# Side-chain edits at a nanobody interface with a glutathione S-transferase domain protein

The starting design is a 113-residue nanobody (VHH) modelled against a glutathione S-transferase domain protein from Actinomycetes. All structures and binding effects described here come from computation rather than experiment.

Target sequence: MIFHLAFVADWDAAQAPGEYTVSTRGASLADVGFIHCSTAEQWRGVRERFYADVLAADLVLLSIDPTGLDVRHEPPAPGAEELFPHLYGPLPVSAVTGTAPVE

Starting nanobody: QVQLQESGGGLVQAGGSLRLSCAASGNTDKIYYMGWYRQAPGKEREFVAAILKSGIIDYADSVKGRFTISRDNAKNTVYLQMNSLKPEDTAVYYCASNEYVYWGQGTQVTVSS

This is the structural model for those sequences.
Amino acid sequence: MIFHLAFVADWDAAQAPGEYTVSTRGASLADVGFIHCSTAEQWRGVRERFYADVLAADLVLLSIDPTGLDVRHEPPAPGAEELFPHLYGPLPVSAVTGTAPVE
Amino acid sequence: QVQLQESGGGLVQAGGSLRLSCAASGNTDKIYYMGWYRQAPGKEREFVAAILKSGIIDYADSVKGRFTISRDNAKNTVYLQMNSLKPEDTAVYYCASNEYVYWGQGTQVTVSS
Repeated sequence: MIFHLAFVADWDAAQAPGEYTVSTRGASLADVGFIHCSTAEQWRGVRERFYADVLAADLVLLSIDPTGLDVRHEPPAPGAEELFPHLYGPLPVSAVTGTAPVE
Repeated sequence: QVQLQESGGGLVQAGGSLRLSCAASGNTDKIYYMGWYRQAPGKEREFVAAILKSGIIDYADSVKGRFTISRDNAKNTVYLQMNSLKPEDTAVYYCASNEYVYWGQGTQVTVSS
């Protein structure tokens, strides 16, 4: 199980086409080449560092079943030791098994 | 696309000061976060300081009170004023924007004892 912090508006927009293509805040899948994801232990740190100025009501936490998806656990930068799940490709809405409010 | 260029690194004696700059160019209206990271030989890259578009600032504990981050929005440039430098601050300093999306090439800071 991997997780993704999504803006509510982006998650809503993904329903009709059936896939989600935002990599992270300010960057699309096309810009980056993969969707930034987190483990259960990592997503709060990402929220605190990169989304500190975003209202909790504007975010939703996606729970993603990685089965059948091209997920690679990679460092976010050369020389970093901590590995993050990177999803190479669009996120099918059907792979999202749950959503939760961000507190 | 965004390009980041660091400058201002160099050799300085312990207790001295340096000011690093990170100039952003390209599609800069999507930048909400500018941060400094550093990597010493044989160590992992670590967070130093960041400033959000909203004005929120964050520092690593190891640099609080010694380093100051600031921004010039007209120049799309972020500065890191590093005071009271210690040999343990020796590293390549990297500028990054957003969640690890764009990185500069790095600038070397060497603090001699």

Numbering runs sequentially along each chain and follows no antibody scheme. The binder's three loops converge around the target's helix residues Arg49 and Phe50. In CDR1, Tyr32 and Tyr33 lie against the target's Phe50, while Leu52, Ser54 and Ile56 of CDR2 gather at the target's Asp53. CDR3 reaches the target's Thr24, His36, Phe50 and Pro76, and the framework meets the target loop from Ala77 to Glu81. Each step edits the parent sequence, the best design so far, and is compared with it.

## Step 1: Y32L

Y32L is predicted to make the binder far inferior to the parent sequence. Tyr32 rests against the target's Arg25 and Phe50, whereas leucine reaches only Arg25. The binder's Arg45 also loses its packing on the target's Pro78. A flat ring may suit the arginine better than a branched aliphatic group does.

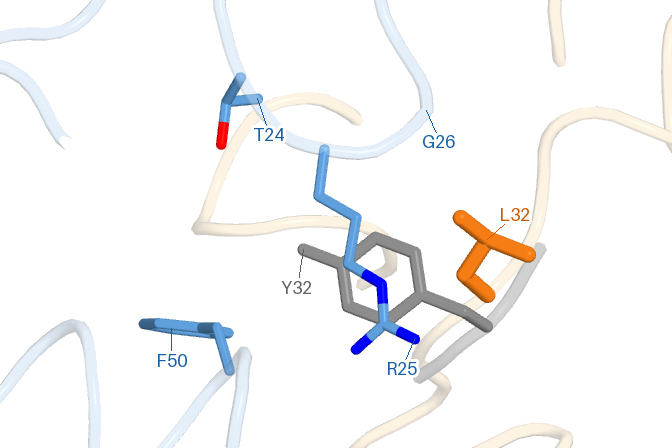
Y32L near the target's Arg25 and Phe50, with the old side chain gray, the new one orange and target residues blue. Each close-up shows one of several predicted models, with close polar atoms joined by dashes; the text follows the consensus of the predictions, so the two can differ.

## Step 2: Y100I

The Y100I variant is expected to bind the target worse. Isoleucine retains the tyrosine's partners, the target's Phe50 and Pro76, but offers them less surface. The binder's Glu99 gains hydrogen bonds, while its Arg45 loses hold of the target's Gly79 backbone. Position 100 may need a broader side chain.

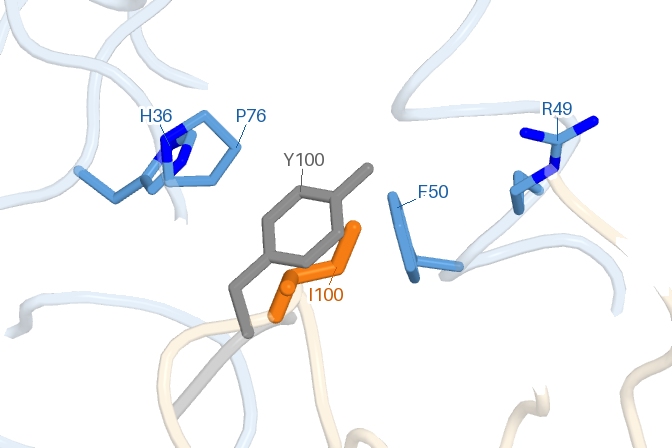
Y100I near the target's His36, Phe50 and Pro76.

## Step 3: Y32M + E99L

With Y32M + E99L in the binder, predicted affinity falls sharply. The variant has no reliable modelled pose, so its contacts are unknown. The edits remove the ring beside the target's Arg25 and the carboxylate that hydrogen-bonds to its Thr24, and either could matter.

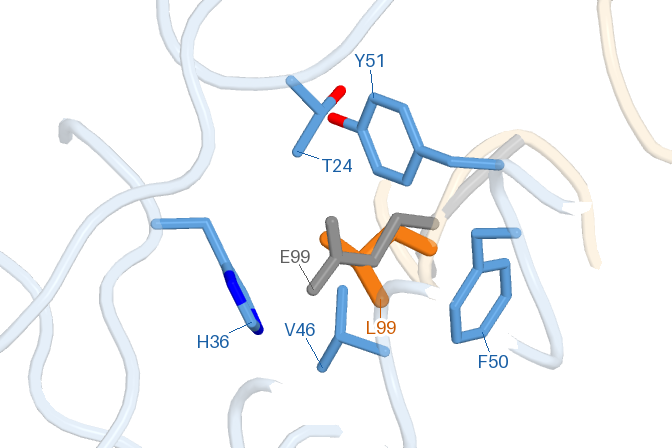
E99L near the target's Thr24, His36 and Phe50.

## Step 4: Y100D + Y102R

Computed binding with Y100D + Y102R worsens greatly, and the complex cannot be placed with confidence. Aspartate puts a charge where Tyr100 meets the target's nonpolar Phe50 and Pro76, which is plausibly costly. Tyr102 only grazes the target's Asp31, but the effect of its replacement cannot be separated out.

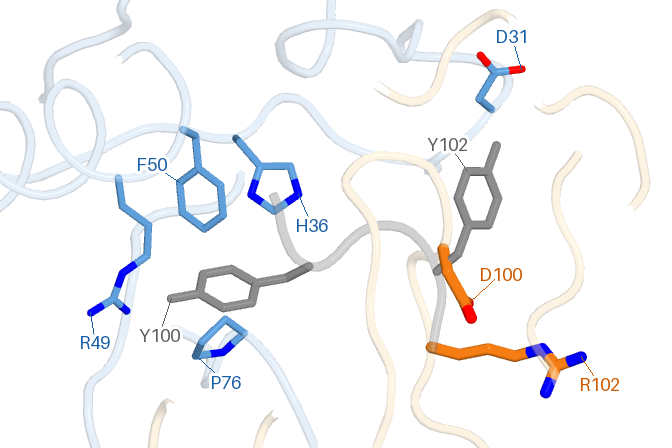
Y100D + Y102R laid onto the earlier design's pose, near the target's Asp31, Phe50 and Pro76.

## Step 5: Y32K + I56V

Variant Y32K + I56V has much lower predicted affinity than the parent sequence. Again the pose is uncertain. Lysine would bring a positive charge toward the target's Arg25, and valine shortens the side chain covering its Ala52 and Asp53. Both are possible causes.

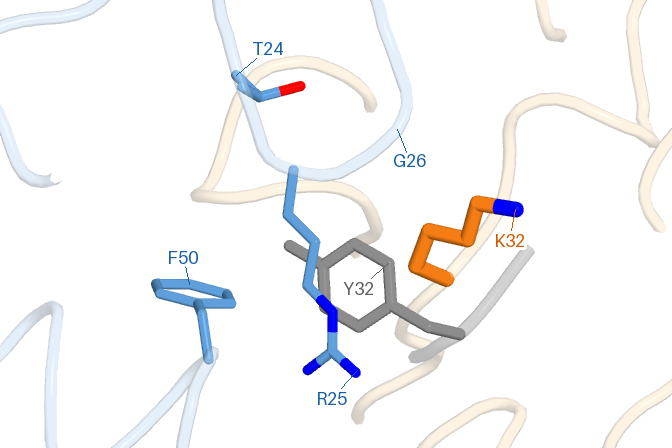
Y32K near the target's Arg25 and Phe50.

## Step 6: E99Q

Adding E99Q should make binding tighter, according to the prediction. Glutamine keeps the glutamate's side-chain hydrogen bond to the target's Thr24, its backbone bond to His36 and its packing on Thr24, His36 and Phe50. A neutral amide probably costs less to withdraw from water than a carboxylate with no salt-bridge partner.

The binder's Tyr32 also leaves the target's Phe50, so losing that contact is unlikely to explain step 1 by itself. E99Q enters the parent sequence.

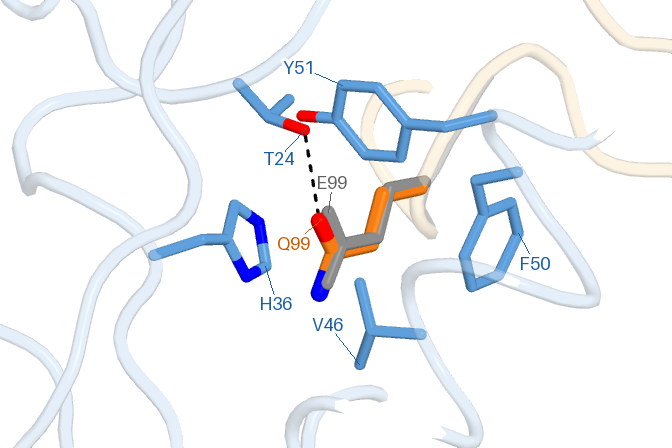
E99Q near the target's Thr24, His36 and Phe50.

## Step 7: Y33N + S54N

Y33N + S54N is predicted to leave the binder well below the parent sequence in binding. Asn33 still touches the target's Phe50 but gives up the tyrosine's contact with Arg49, and Asn54 lacks the serine's hydrogen bond to the target's Asp53. A new salt bridge from the binder's Asp58 to the target's Arg49 apparently does not compensate.

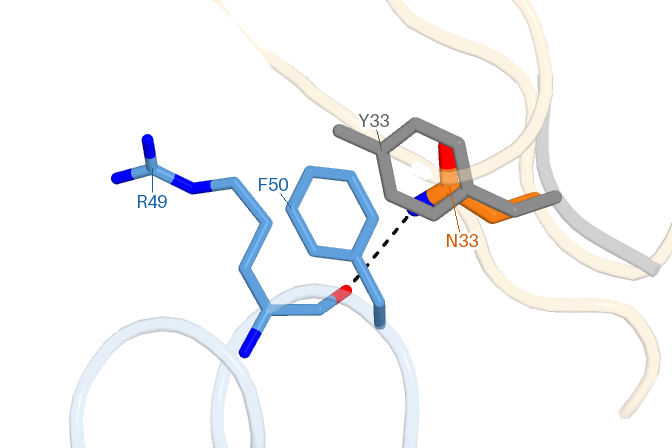
Y33N near the target's Arg49 and Phe50.

## Step 8: Y33D + Y100W

The Y33D + Y100W variant is expected to bind the target better. Tryptophan extends the tyrosine's contacts with the target's Phe50 and Pro76 to His36 and Phe84, suggesting that the larger ring fills this hollow more completely. Asp33, like Asn33, keeps the target's Phe50 and releases Arg49, which again pairs with the binder's Asp58.

The binder's Asn98 gains a backbone hydrogen bond to the target's Thr24, while Gln99 loses its bonds to Thr24 and His36. Neither edit can be credited alone, and both are carried forward.

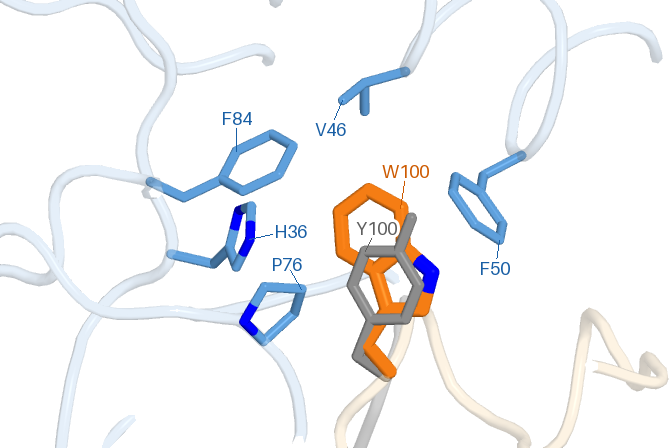
Y100W near the target's His36, Phe50, Pro76 and Phe84.

## Step 9: L52T + S54G

With L52T + S54G in the binder, predicted affinity holds. Threonine gives up the leucine's packing on the target's Phe50 and Ala52 but adds a hydrogen bond to Asp53. Glycine bonds to the same aspartate through its backbone, replacing the serine hydroxyl. Polar gains seem to offset lost packing, and the parent sequence is unchanged.

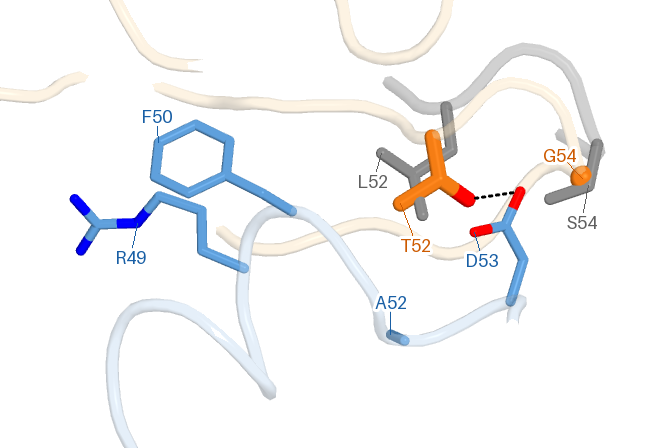
L52T + S54G near the target's Phe50, Ala52 and Asp53.

## Step 10: A50I + V101A

Computed binding with A50I + V101A improves. The binder's Ala50 scarcely reaches the target's Arg49, whereas isoleucine packs against both Arg49 and Phe50, plausibly filling a gap. Ala101 surrenders the valine's packing on the target's Val32.

The binder's Asn98 gains a hydrogen bond to the backbone of the target's Arg25, and the Asp58 salt bridge disappears. The pair joins the parent sequence, with the share due to each edit unresolved.

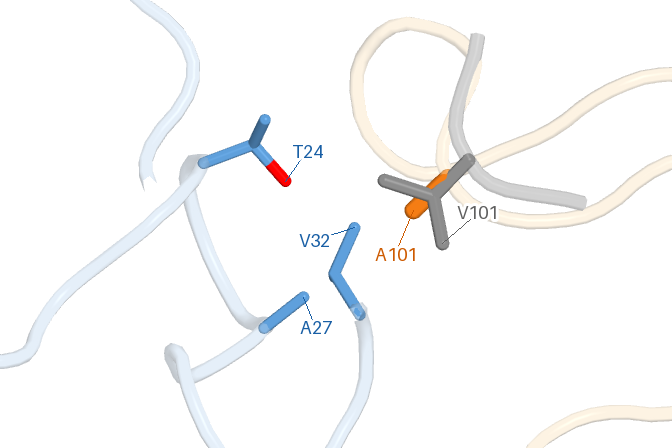
V101A near the target's Thr24, Ala27 and Val32.

## Step 11: Y32H + W100Y

Variant Y32H + W100Y has lower predicted affinity than the parent sequence. Tyr32 now lies on the target's Arg25 and Gly26, and histidine keeps only Arg25. Tyr100 touches the same target residues as tryptophan, though with a smaller ring. Reduced coverage at either site could account for the decline.

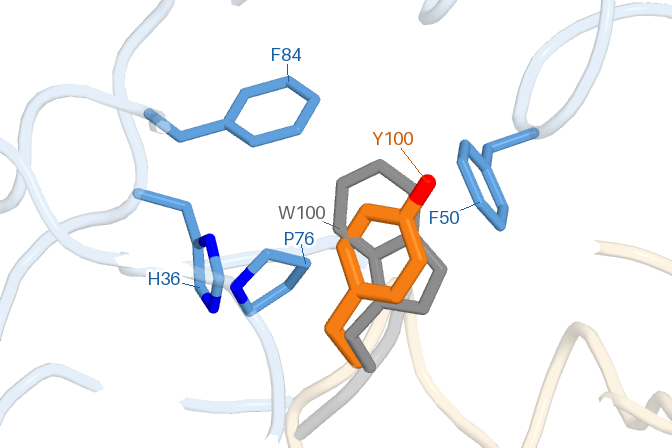
W100Y near the target's His36, Phe50, Pro76 and Phe84.

## Step 12: D33F

Adding D33F should make binding much weaker in the model. Both side chains touch the target's Phe50, so the direct contacts explain little. Elsewhere, the binder's Leu52 leaves that ring, and its Asn98 and Gln99 lose hydrogen bonds to the target's Arg25 backbone and Tyr51, respectively.

The phenyl group may crowd its neighbors. The aspartate's charge may also suit this arginine-bearing surface, although it forms no salt bridge with the target.

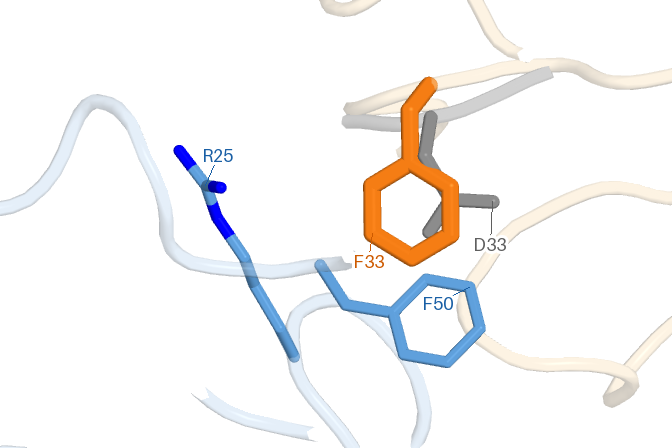
D33F near the target's Arg25 and Phe50.

## Step 13: Y32L + I50V

Y32L + I50V is predicted to make the binder inferior to the parent sequence. Leu32 keeps the target's Arg25 but loses Gly26, and Val50 keeps the target's Arg49 but loses Phe50. Salt bridges appear from the binder's Lys30 and Asp58 to the target's Asp31 and Arg49, respectively, yet seem not to repay the lost packing.

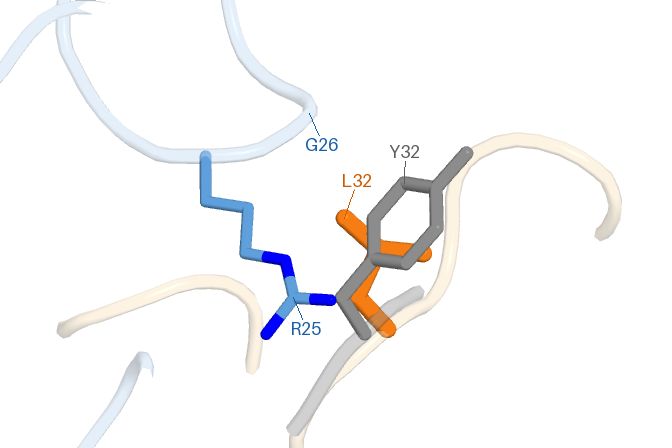
Y32L near the target's Arg25 and Gly26.

## Step 14: I56V + N98D

The I56V + N98D variant is expected to bind far worse. Val56 stays on the target's Asp53 but no longer reaches Ala52. Asp98 loses the asparagine's hydrogen bonds to the target's Thr24 and Arg25 backbone, perhaps because a carboxylate cannot donate a bond as an amide can. Framework bonds to the target's Gly79 and Glu81 also vanish. I56V appears in both this variant and that of step 5, so N98D cannot take sole blame.

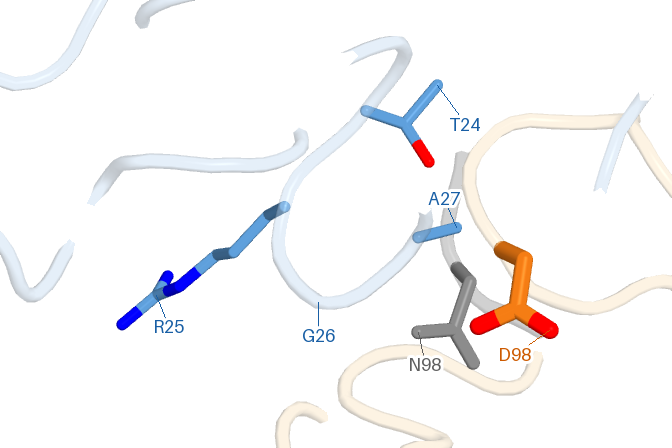
N98D near the target's Thr24, Arg25 and Gly26.

## Step 15: D33Y + W100Y

With D33Y + W100Y in the binder, predicted affinity drops steeply. Tyr33 touches the target's Phe50 as aspartate does, but the binder's Leu52 loses that contact and its Ile50 leaves the target's Arg49. Tyr100 keeps the target's Phe50 and Pro76 but loses His36 and Phe84. The result echoes step 12 in suggesting that a ring at position 33 disturbs this interface, though both reversions may contribute.

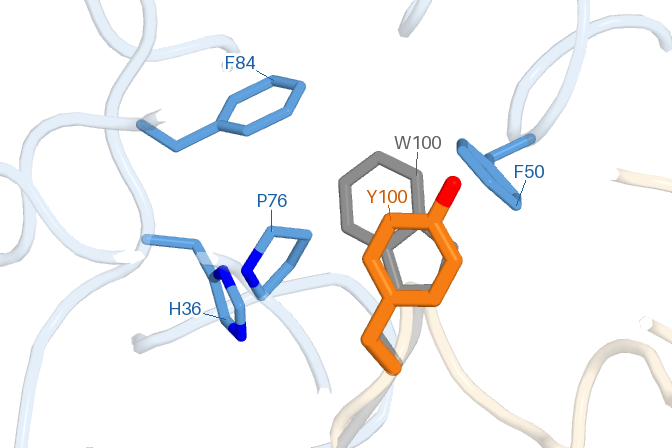
W100Y near the target's His36, Phe50, Pro76 and Phe84.

## Step 16: Y32F

Computed binding with Y32F stays about the same. Phenylalanine covers the target's Arg25 and Gly26 just as tyrosine does, which suggests that the ring matters and the hydroxyl is dispensable. The parent sequence keeps Tyr32.

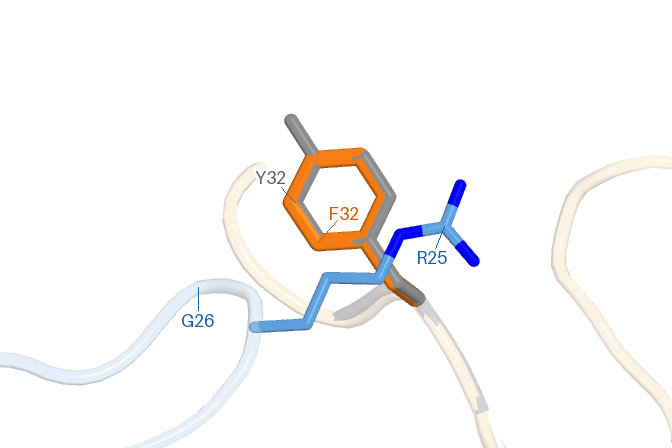
Y32F near the target's Arg25 and Gly26.

## The resulting design

The best design overall comes from step 10 and carries Y33D + A50I + E99Q + Y100W + V101A. Its interface is modelled with confidence, and it is predicted to bind far better than the starting design.

Final nanobody: QVQLQESGGGLVQAGGSLRLSCAASGNTDKIYDMGWYRQAPGKEREFVAIILKSGIIDYADSVKGRFTISRDNAKNTVYLQMNSLKPEDTAVYYCASNQWAYWGQGTQVTVSS

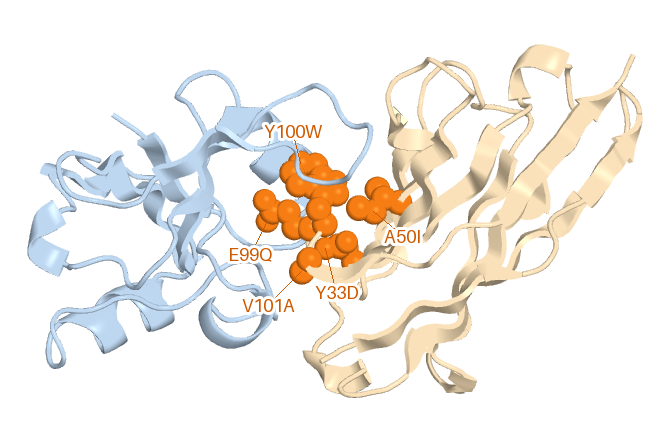
The whole final complex, with the target pale blue, the binder pale orange and the side chains that differ from the start as orange spheres.

## What this target wants from a binder

The predictions favor close packing around the target's Phe50, which the binder surrounds with Asp33, Ile50, Leu52, Gln99 and Trp100. The best design has a large aromatic at position 100, reaching the target's His36, Pro76 and Phe84, and a hydrophobic side chain at position 50 long enough to span the target's Arg49 and Phe50. Both preferences rest partly on paired edits. Single edits support tyrosine or phenylalanine at position 32, neutral glutamine over glutamate at 99, and aspartate over phenylalanine at 33.

At the edges, the favored designs keep Asn98 bonded to the target's Thr24 and Arg25, Ile56 over its Ala52, and a CDR2 hydrogen-bond donor for its Asp53. Framework residues Glu44, Arg45 and Trp103 hold the target loop from Pro76 to Glu81, and alanine suffices at position 101.

The predictions argue against nonaromatic side chains at position 32, smaller or charged ones at 100, and a ring at 33 once its neighbors are larger. New salt bridges are a poor guide here, since they also appear in variants predicted to bind more weakly.